Nanobody variants against an HxlR-type helix-turn-helix protein

The target is an HTH hxlR-type domain-containing protein from Bacteroidota. Its modelled binding site spans parts of several helices and the neighbouring strands and loops.

Target sequence: MKNNTNADEQEFTNQDFSDIVENNCPMTNTLKVIGGKWKLLILHAIMSECPARFGELKKKMKDITQTTLTAQLRELERDGILSRKIYAETPPKVEYKLTPLGETLVPVINTIIAWGNTYCKSNL

Starting nanobody: QLQLVESGGGLVQAGGSLRLSCTASGSTPPNGWFRQGPGKEREFVAYINEIGGRTYYADSVKGRFTISRDNAKNTLYLQMNSLKSEDTAVYYCAAEGESGSRSLVWGKGTRVTVSS

Nothing here rests on measurement, since every structure and outcome is computed. Residues are numbered sequentially along each chain, without an antibody numbering scheme. Each round mutates the working design, meaning the best binder so far, and is judged against it. Mutated positions always belong to the binder.

1. What is your best estimate: does R to Q at position 54 strengthen, weaken or preserve binding? Result: Weakens it greatly, by this estimate. Binder R54 hydrogen-bonds to the backbone of target R78, in a helix. Glutamine is shorter and uncharged, and the variant cannot be placed reliably on the target. Since glutamine can also donate hydrogen bonds, that contact alone does not explain the loss.

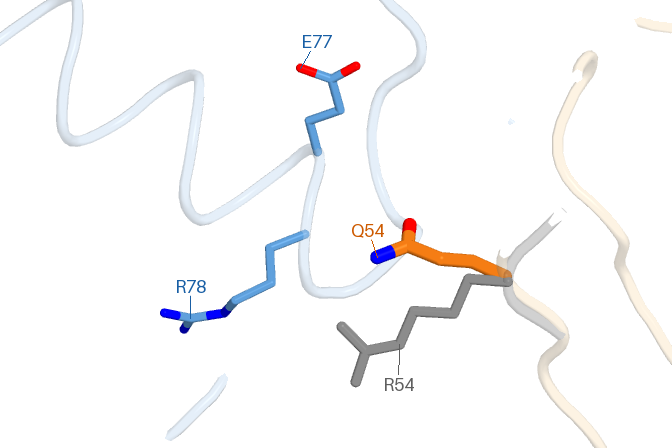
R to Q at position 54, overlaid on the earlier pose, with the old side chain gray, the new one orange and target E77 and R78 blue. Throughout, dashed lines are the polar contacts of just the one model drawn; the text goes by what most predictions agree on, which may be fewer bonds.

2. Judge the variant with E to Y at position 96 and S to G at position 99: does predicted binding drop? Result: Yes, it drops sharply. Binder E96 hydrogen-bonds to target S83, forms a salt bridge with target K85 and rests against target T99 and P100, while binder S99 has no lasting contact. No dependable pose emerges. Losing the acid is the likelier cause, though this round cannot separate the mutations.

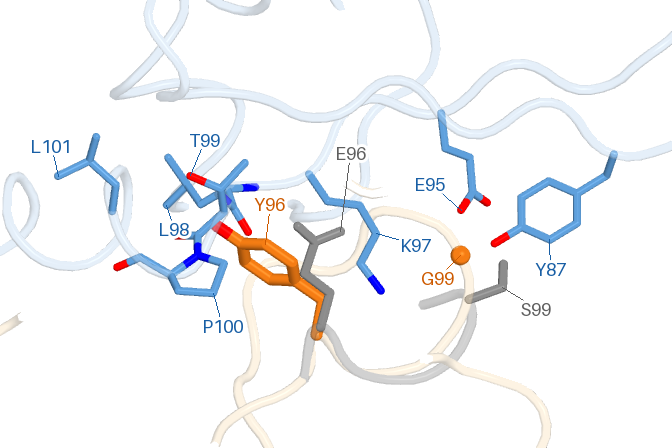
E to Y at position 96 and S to G at position 99, overlaid on the earlier pose near target Y87, K97 and P100.

3. I only have budget for variants predicted to improve binding. Does R to L at position 102 qualify? Result: It doesn't; predicted binding goes far down. Binder R102 donates a hydrogen bond to the backbone of target M47, and with leucine the binder's placement becomes uncertain. This helix end may prefer a polar partner to a branched hydrocarbon.

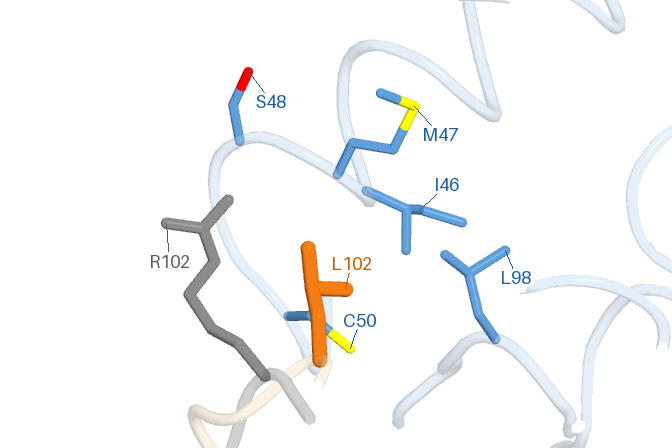
R to L at position 102, with target M47, S48 and C50.

4. Would you expect E to H at position 50, with S to T at position 101, to strengthen, weaken or preserve binding? Result: Weakens it greatly, by this prediction. Binder E50 forms a salt bridge with target K85, whereas binder S101 only grazes target C50, P51 and K97. The variant has no trustworthy pose. Histidine lacks the negative charge that suits lysine, but the threonine may also contribute.

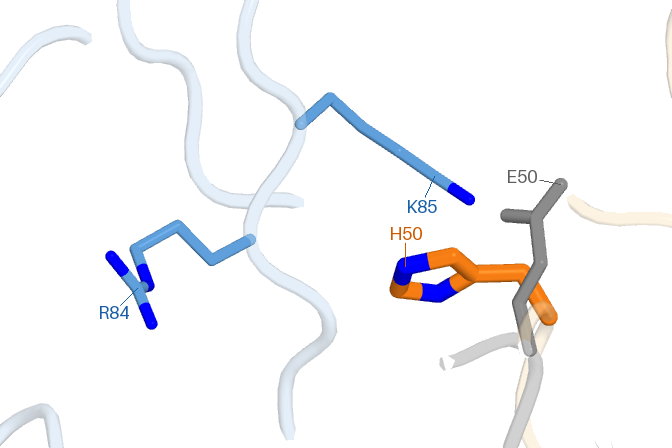
E to H at position 50, overlaid on the earlier pose beside target R84 and K85.

5. Consider Y to T at position 47: does computed binding drop? Result: No, it holds about steady. The ring of binder Y47 lies against target G80, T99 and P100, of which the smaller threonine reaches only P100. Binder F44 gains contact with that proline as binder E96 loses it, so repacking may offset the missing ring. The working design keeps tyrosine.

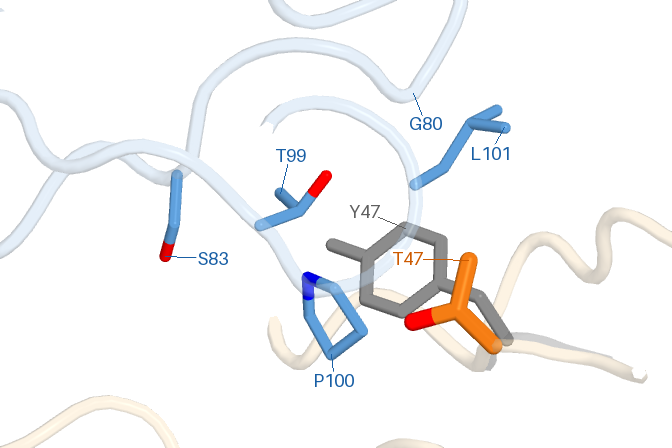
Y to T at position 47, with target G80, T99 and P100.

6. My budget covers only predicted gains in binding. Does E to G at position 50 qualify? Result: It doesn't; predicted binding goes down. Glycine removes the side chain that pairs with target K85, and the model settles on no clear arrangement. This lone mutation suggests that the salt bridge is useful, although glycine could also loosen the binder's strand.

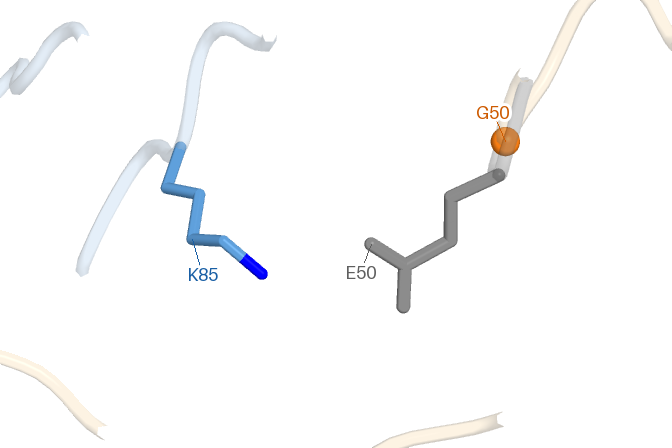
E to G at position 50, with target K85.

7. By your estimate, do E to D at position 96 and S to I at position 99 strengthen, weaken or preserve binding? Result: They weaken it severely, as computed. The complex is no longer convincingly modelled. Aspartate keeps the charge of binder E96 but is a carbon shorter, so it may fall short of target S83 and K85. Isoleucine, replacing a serine with no steady partner, could share the blame.

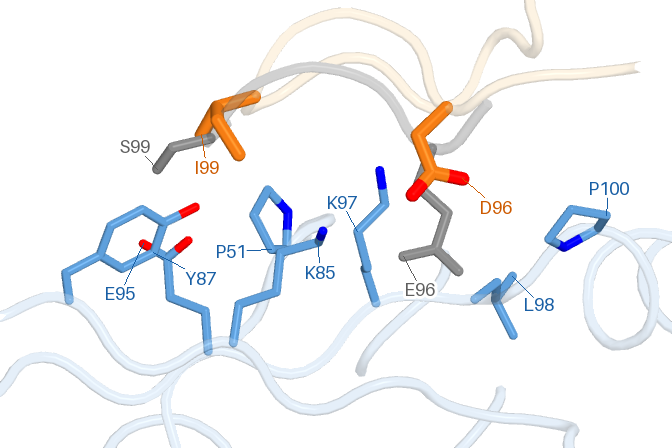
E to D at position 96 and S to I at position 99, with target K85, Y87 and K97.

8. Judge N to Y at position 31 together with L to N at position 104: does predicted binding drop? Result: Yes, steeply. Binder N31 and L104 both touch target P100, and L104 also meets target E103. The variant finds no reliable pose. A bulky ring might crowd the proline, or a polar amide might cover it less well than leucine does.

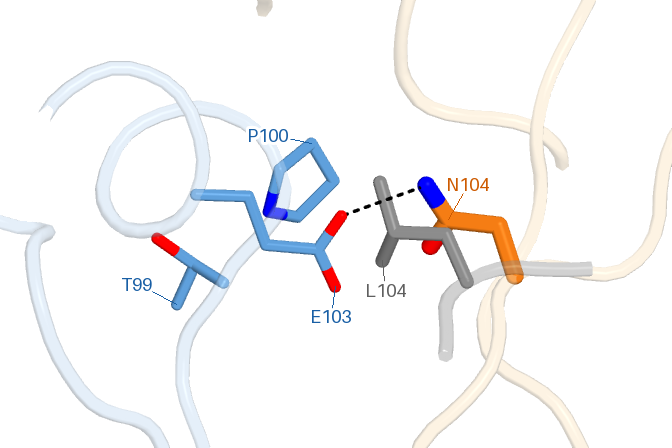
L to N at position 104, with target T99, P100 and E103.

9. I can pay only for variants expected to bind better. Does R to N at position 54 qualify? Result: It doesn't; expected binding is roughly flat, and arginine stays. Asparagine gives up the hydrogen bond to target R78. Meanwhile binder F44 meets target P100, binder E96 leans on target K85, and binder S99 gains a backbone hydrogen bond to target Y87. The arginine's bond thus seems dispensable, and why glutamine fares so much worse is unexplained.

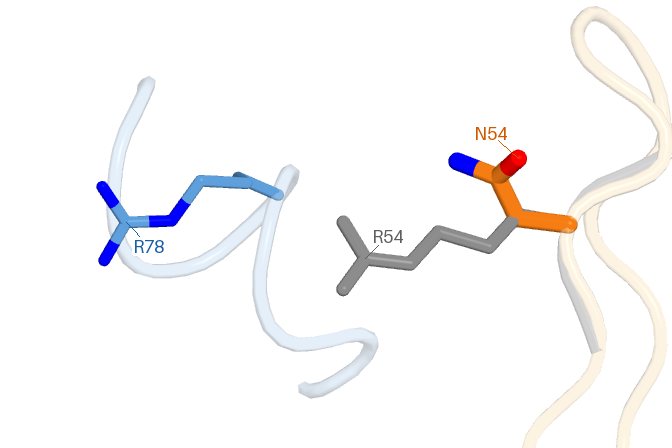
R to N at position 54, with target R78.

10. What is your estimate for E to Y at position 96 alone: stronger, weaker or unchanged binding? Result: Much weaker, by this estimate. Even with binder S99 intact, the variant cannot be positioned with confidence, so this mutation suffices for a loss like that of round 2. A large neutral ring probably cannot replace a carboxylate that engages both target S83 and K85.

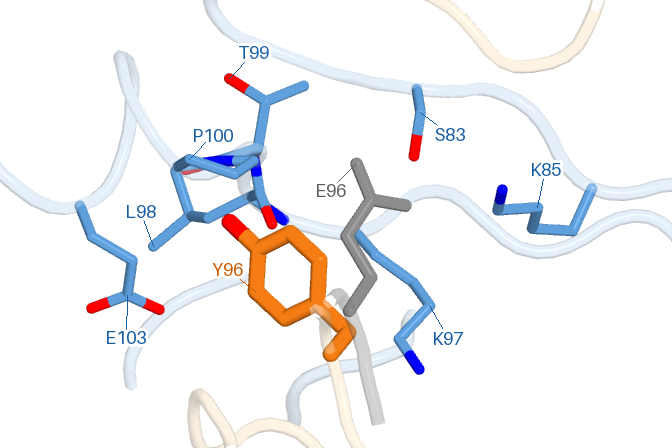
E to Y at position 96, overlaid on the earlier pose among target S83, K85, T99 and P100.

11. Assess S to E at position 101: does modelled binding drop? Result: No, it climbs. Where serine only brushes the target, binder E101 makes a backbone hydrogen bond to target K97, and binder F44 gains contact with target P100. No new salt bridge appears, so glutamate may help by settling the loop or through looser attraction to the lysine. The mutation joins the working design.

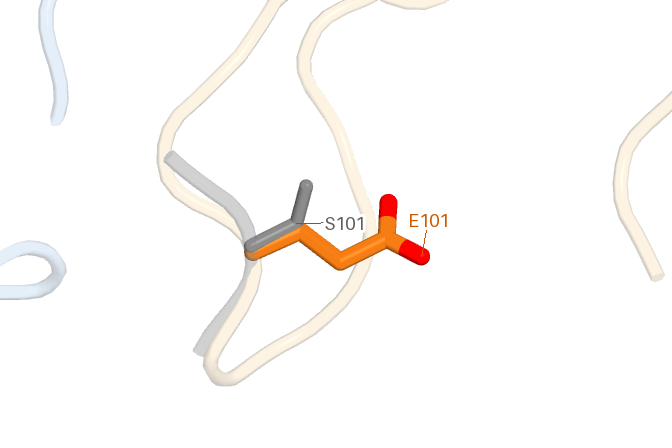
S to E at position 101, with no target residue near enough to draw.

12. Only predicted improvements in binding fit my budget. Does G to E at position 32 qualify? Result: It doesn't; predicted binding falls a long way. Binder G32 sits just within reach of target P100, and the variant has no well-defined pose. There may be little room for a side chain here, especially a charged one facing a nonpolar proline.

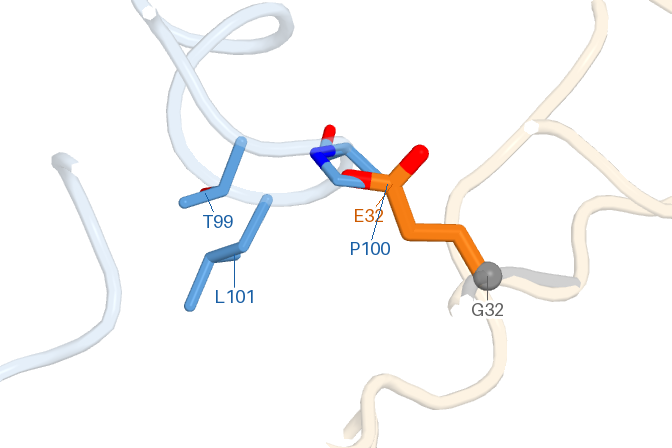
G to E at position 32, overlaid on the earlier pose beside target T99, P100 and L101.

13. Would you estimate that Y to L at position 47 strengthens, weakens or preserves binding? Result: Weakens it greatly, in the prediction. Leucine replaces the ring covering target G80, T99 and P100, and the docking becomes uncertain. Threonine is tolerated in round 5, on a slightly different design, so ring loss alone is an inadequate explanation. Leucine's shape may fit poorly, but the contacts do not settle this.

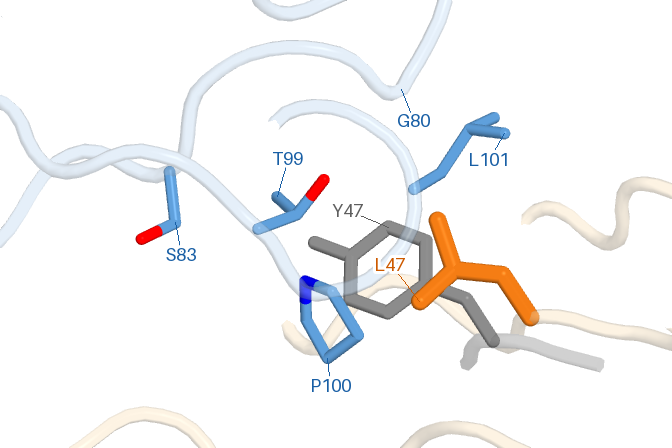
Y to L at position 47, with target G80, T99 and P100.

14. Judge Y to L at position 47 combined with R to Q at position 54: does predicted binding drop? Result: Yes, heavily. The original residues contact target G80, T99 and P100 and the backbone of target R78, and their replacements yield no credible pose. Each mutation is unfavorable alone, and neither rescues the other.

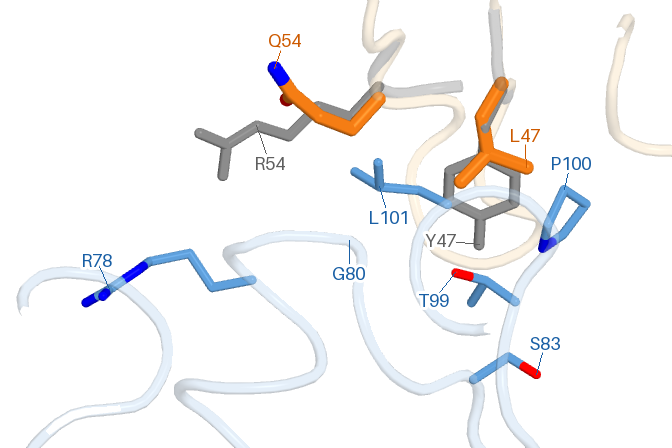
Y to L at position 47 and R to Q at position 54, overlaid on the earlier pose near target R78, G80 and P100.

15. I am funding only variants computed to bind better. Does I to D at position 51 qualify? Result: It qualifies; computed binding goes up. Neither isoleucine nor aspartate holds a steady contact with the target, so the contacts do not explain the gain. An indirect effect on the neighbouring binder E50 or the adjoining loop is possible. The working design now carries D51 and E101.

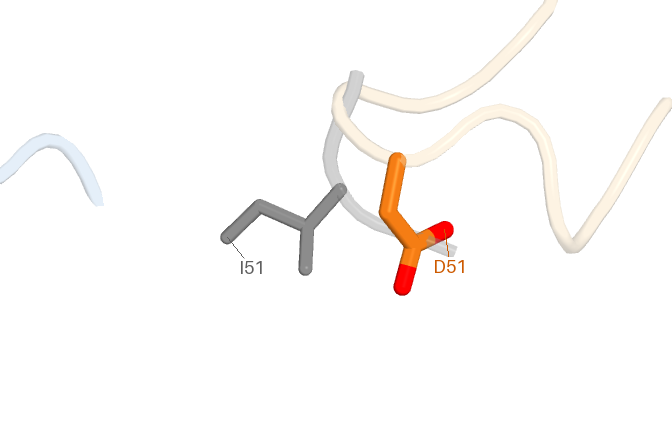
I to D at position 51, with no target residue close enough to show.

16. Do you expect Y to F at position 47 and G to D at position 97 to strengthen, weaken or preserve binding? Result: They weaken it greatly, by this estimate. Phenylalanine keeps the ring's current contacts with target G80, T99, P100 and L101, and binder D97 keeps the backbone hydrogen bond to target K97. However, binder E98 takes over the salt bridge to target K85 from binder E96 and loses its own backbone bond to target K97, while binder S99 leaves target Y87. This suggests that aspartate disturbs the loop, though neither mutation is tested alone.

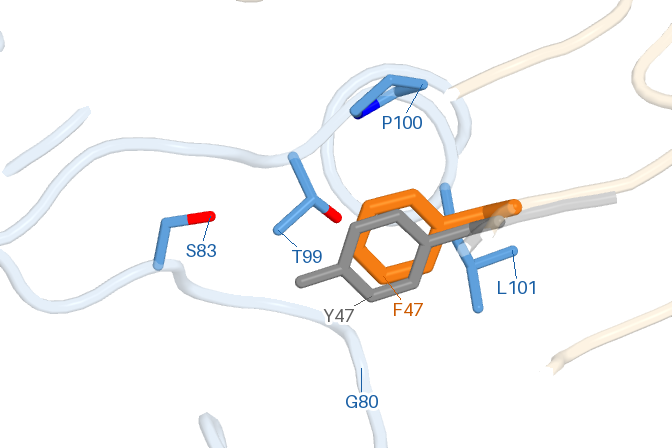
Y to F at position 47, with target G80, T99, P100 and L101.

17. Weigh E to Y at position 50 with R to N at position 102: does predicted binding drop? Result: Yes, it drops. Tyrosine trades the salt bridge with target K85 for a glancing touch. Binder R102 at this stage rests on target C50; asparagine keeps that contact, adds target P51 and hydrogen-bonds to the backbone of target E49. The lost charge pair plausibly outweighs these additions, in line with round 6.

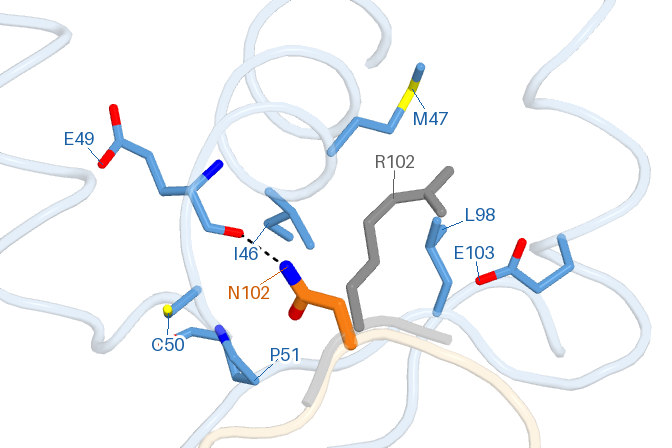
R to N at position 102, with target E49, C50 and P51.

18. My budget is reserved for better predicted binding. Does G to M at position 97 with S to N at position 99 qualify? Result: It doesn't; predicted binding plunges. Binder G97 bonds through its backbone to target K97, and binder S99 now touches target Y87 and hydrogen-bonds to target K93 and E95. The variant lacks a reliable pose. As in round 16, the loop may need glycine's smallness or flexibility, but a second mutation again clouds the inference.

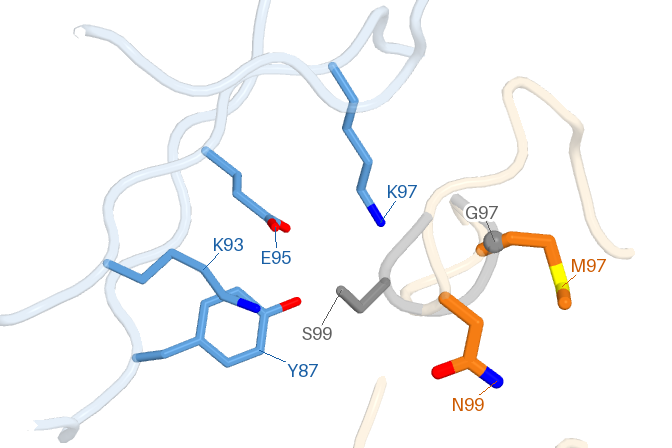
G to M at position 97 and S to N at position 99, with target Y87, K93, E95 and K97.

19. What is your best estimate for N to S at position 31 with S to R at position 99: is binding strengthened, weakened or preserved? Result: Strengthened, by this estimate. Arginine stays against target Y87 and exchanges serine's hydrogen bonds for salt bridges with target E89 and E95. Binder S31 only skims target P100, which gains contact with binder A94 and loses it with binder E96. Binder R102 bonds to the backbone of target M47 again. The new charge pairs are a plausible cause, but neither mutation is isolated, and both enter the working design.

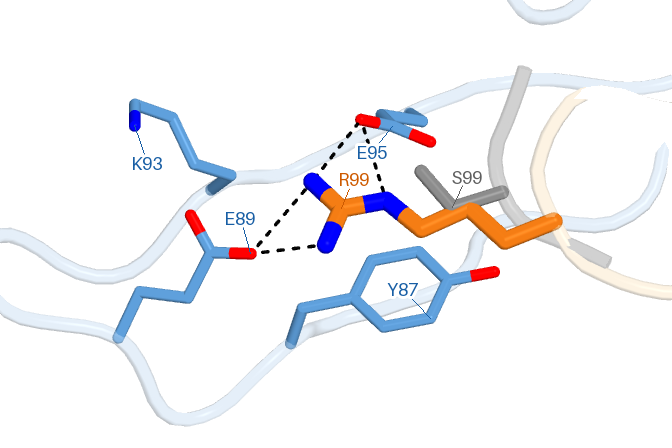
S to R at position 99, with target Y87, E89, K93 and E95.

The best design overall combines N to S at position 31, I to D at position 51, S to R at position 99 and S to E at position 101. It ranks far above the start in predicted binding, and its interface is modelled with confidence.

Final sequence: QLQLVESGGGLVQAGGSLRLSCTASGSTPPSGWFRQGPGKEREFVAYINEDGGRTYYADSVKGRFTISRDNAKNTLYLQMNSLKSEDTAVYYCAAEGERGERSLVWGKGTRVTVSS

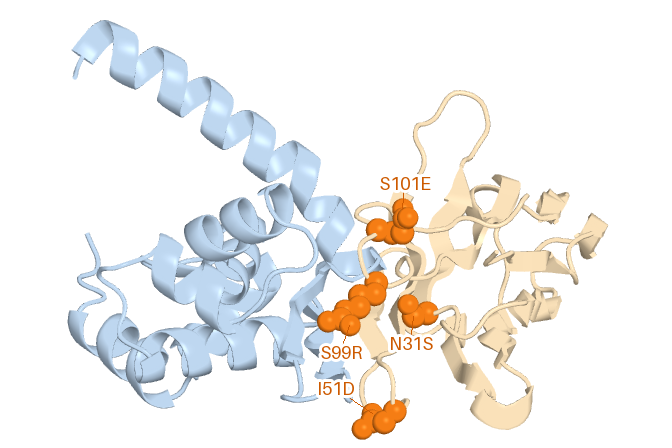
The whole final complex, with the target pale blue, the binder pale orange and side chains that differ from the start as orange spheres.

The predictions favor a binder that matches the charges on and beside the target's strands. Glutamate at binder position 96 serves target S83 and K85. Glutamate is also favored at position 50, although its salt bridge is not among the final contacts. Arginine at position 99, introduced alongside serine at 31, reaches target E89 and E95. Binder G97, E98 and E101 hold target K97 through backbone hydrogen bonds, and binder R102 meets target M47 and C50. Aspartate at position 51 helps without a steady contact.

Around target P100 and L101, the models favor close packing by binder F34, F44, Y47, A94 and L104, with binder Y56 also bonding to the backbone of target R78 and G80. Of these binder positions, only 47 and 104 are probed by mutation. The predictions argue against tyrosine at 96, glycine at 50, glutamate at 32, leucine at 47 or 102, and glutamine at 54, while tolerating threonine at 47 and asparagine at 54. Shortening binder E96, replacing binder G97 or making binder L104 polar also looks risky, though that evidence comes only from paired mutations.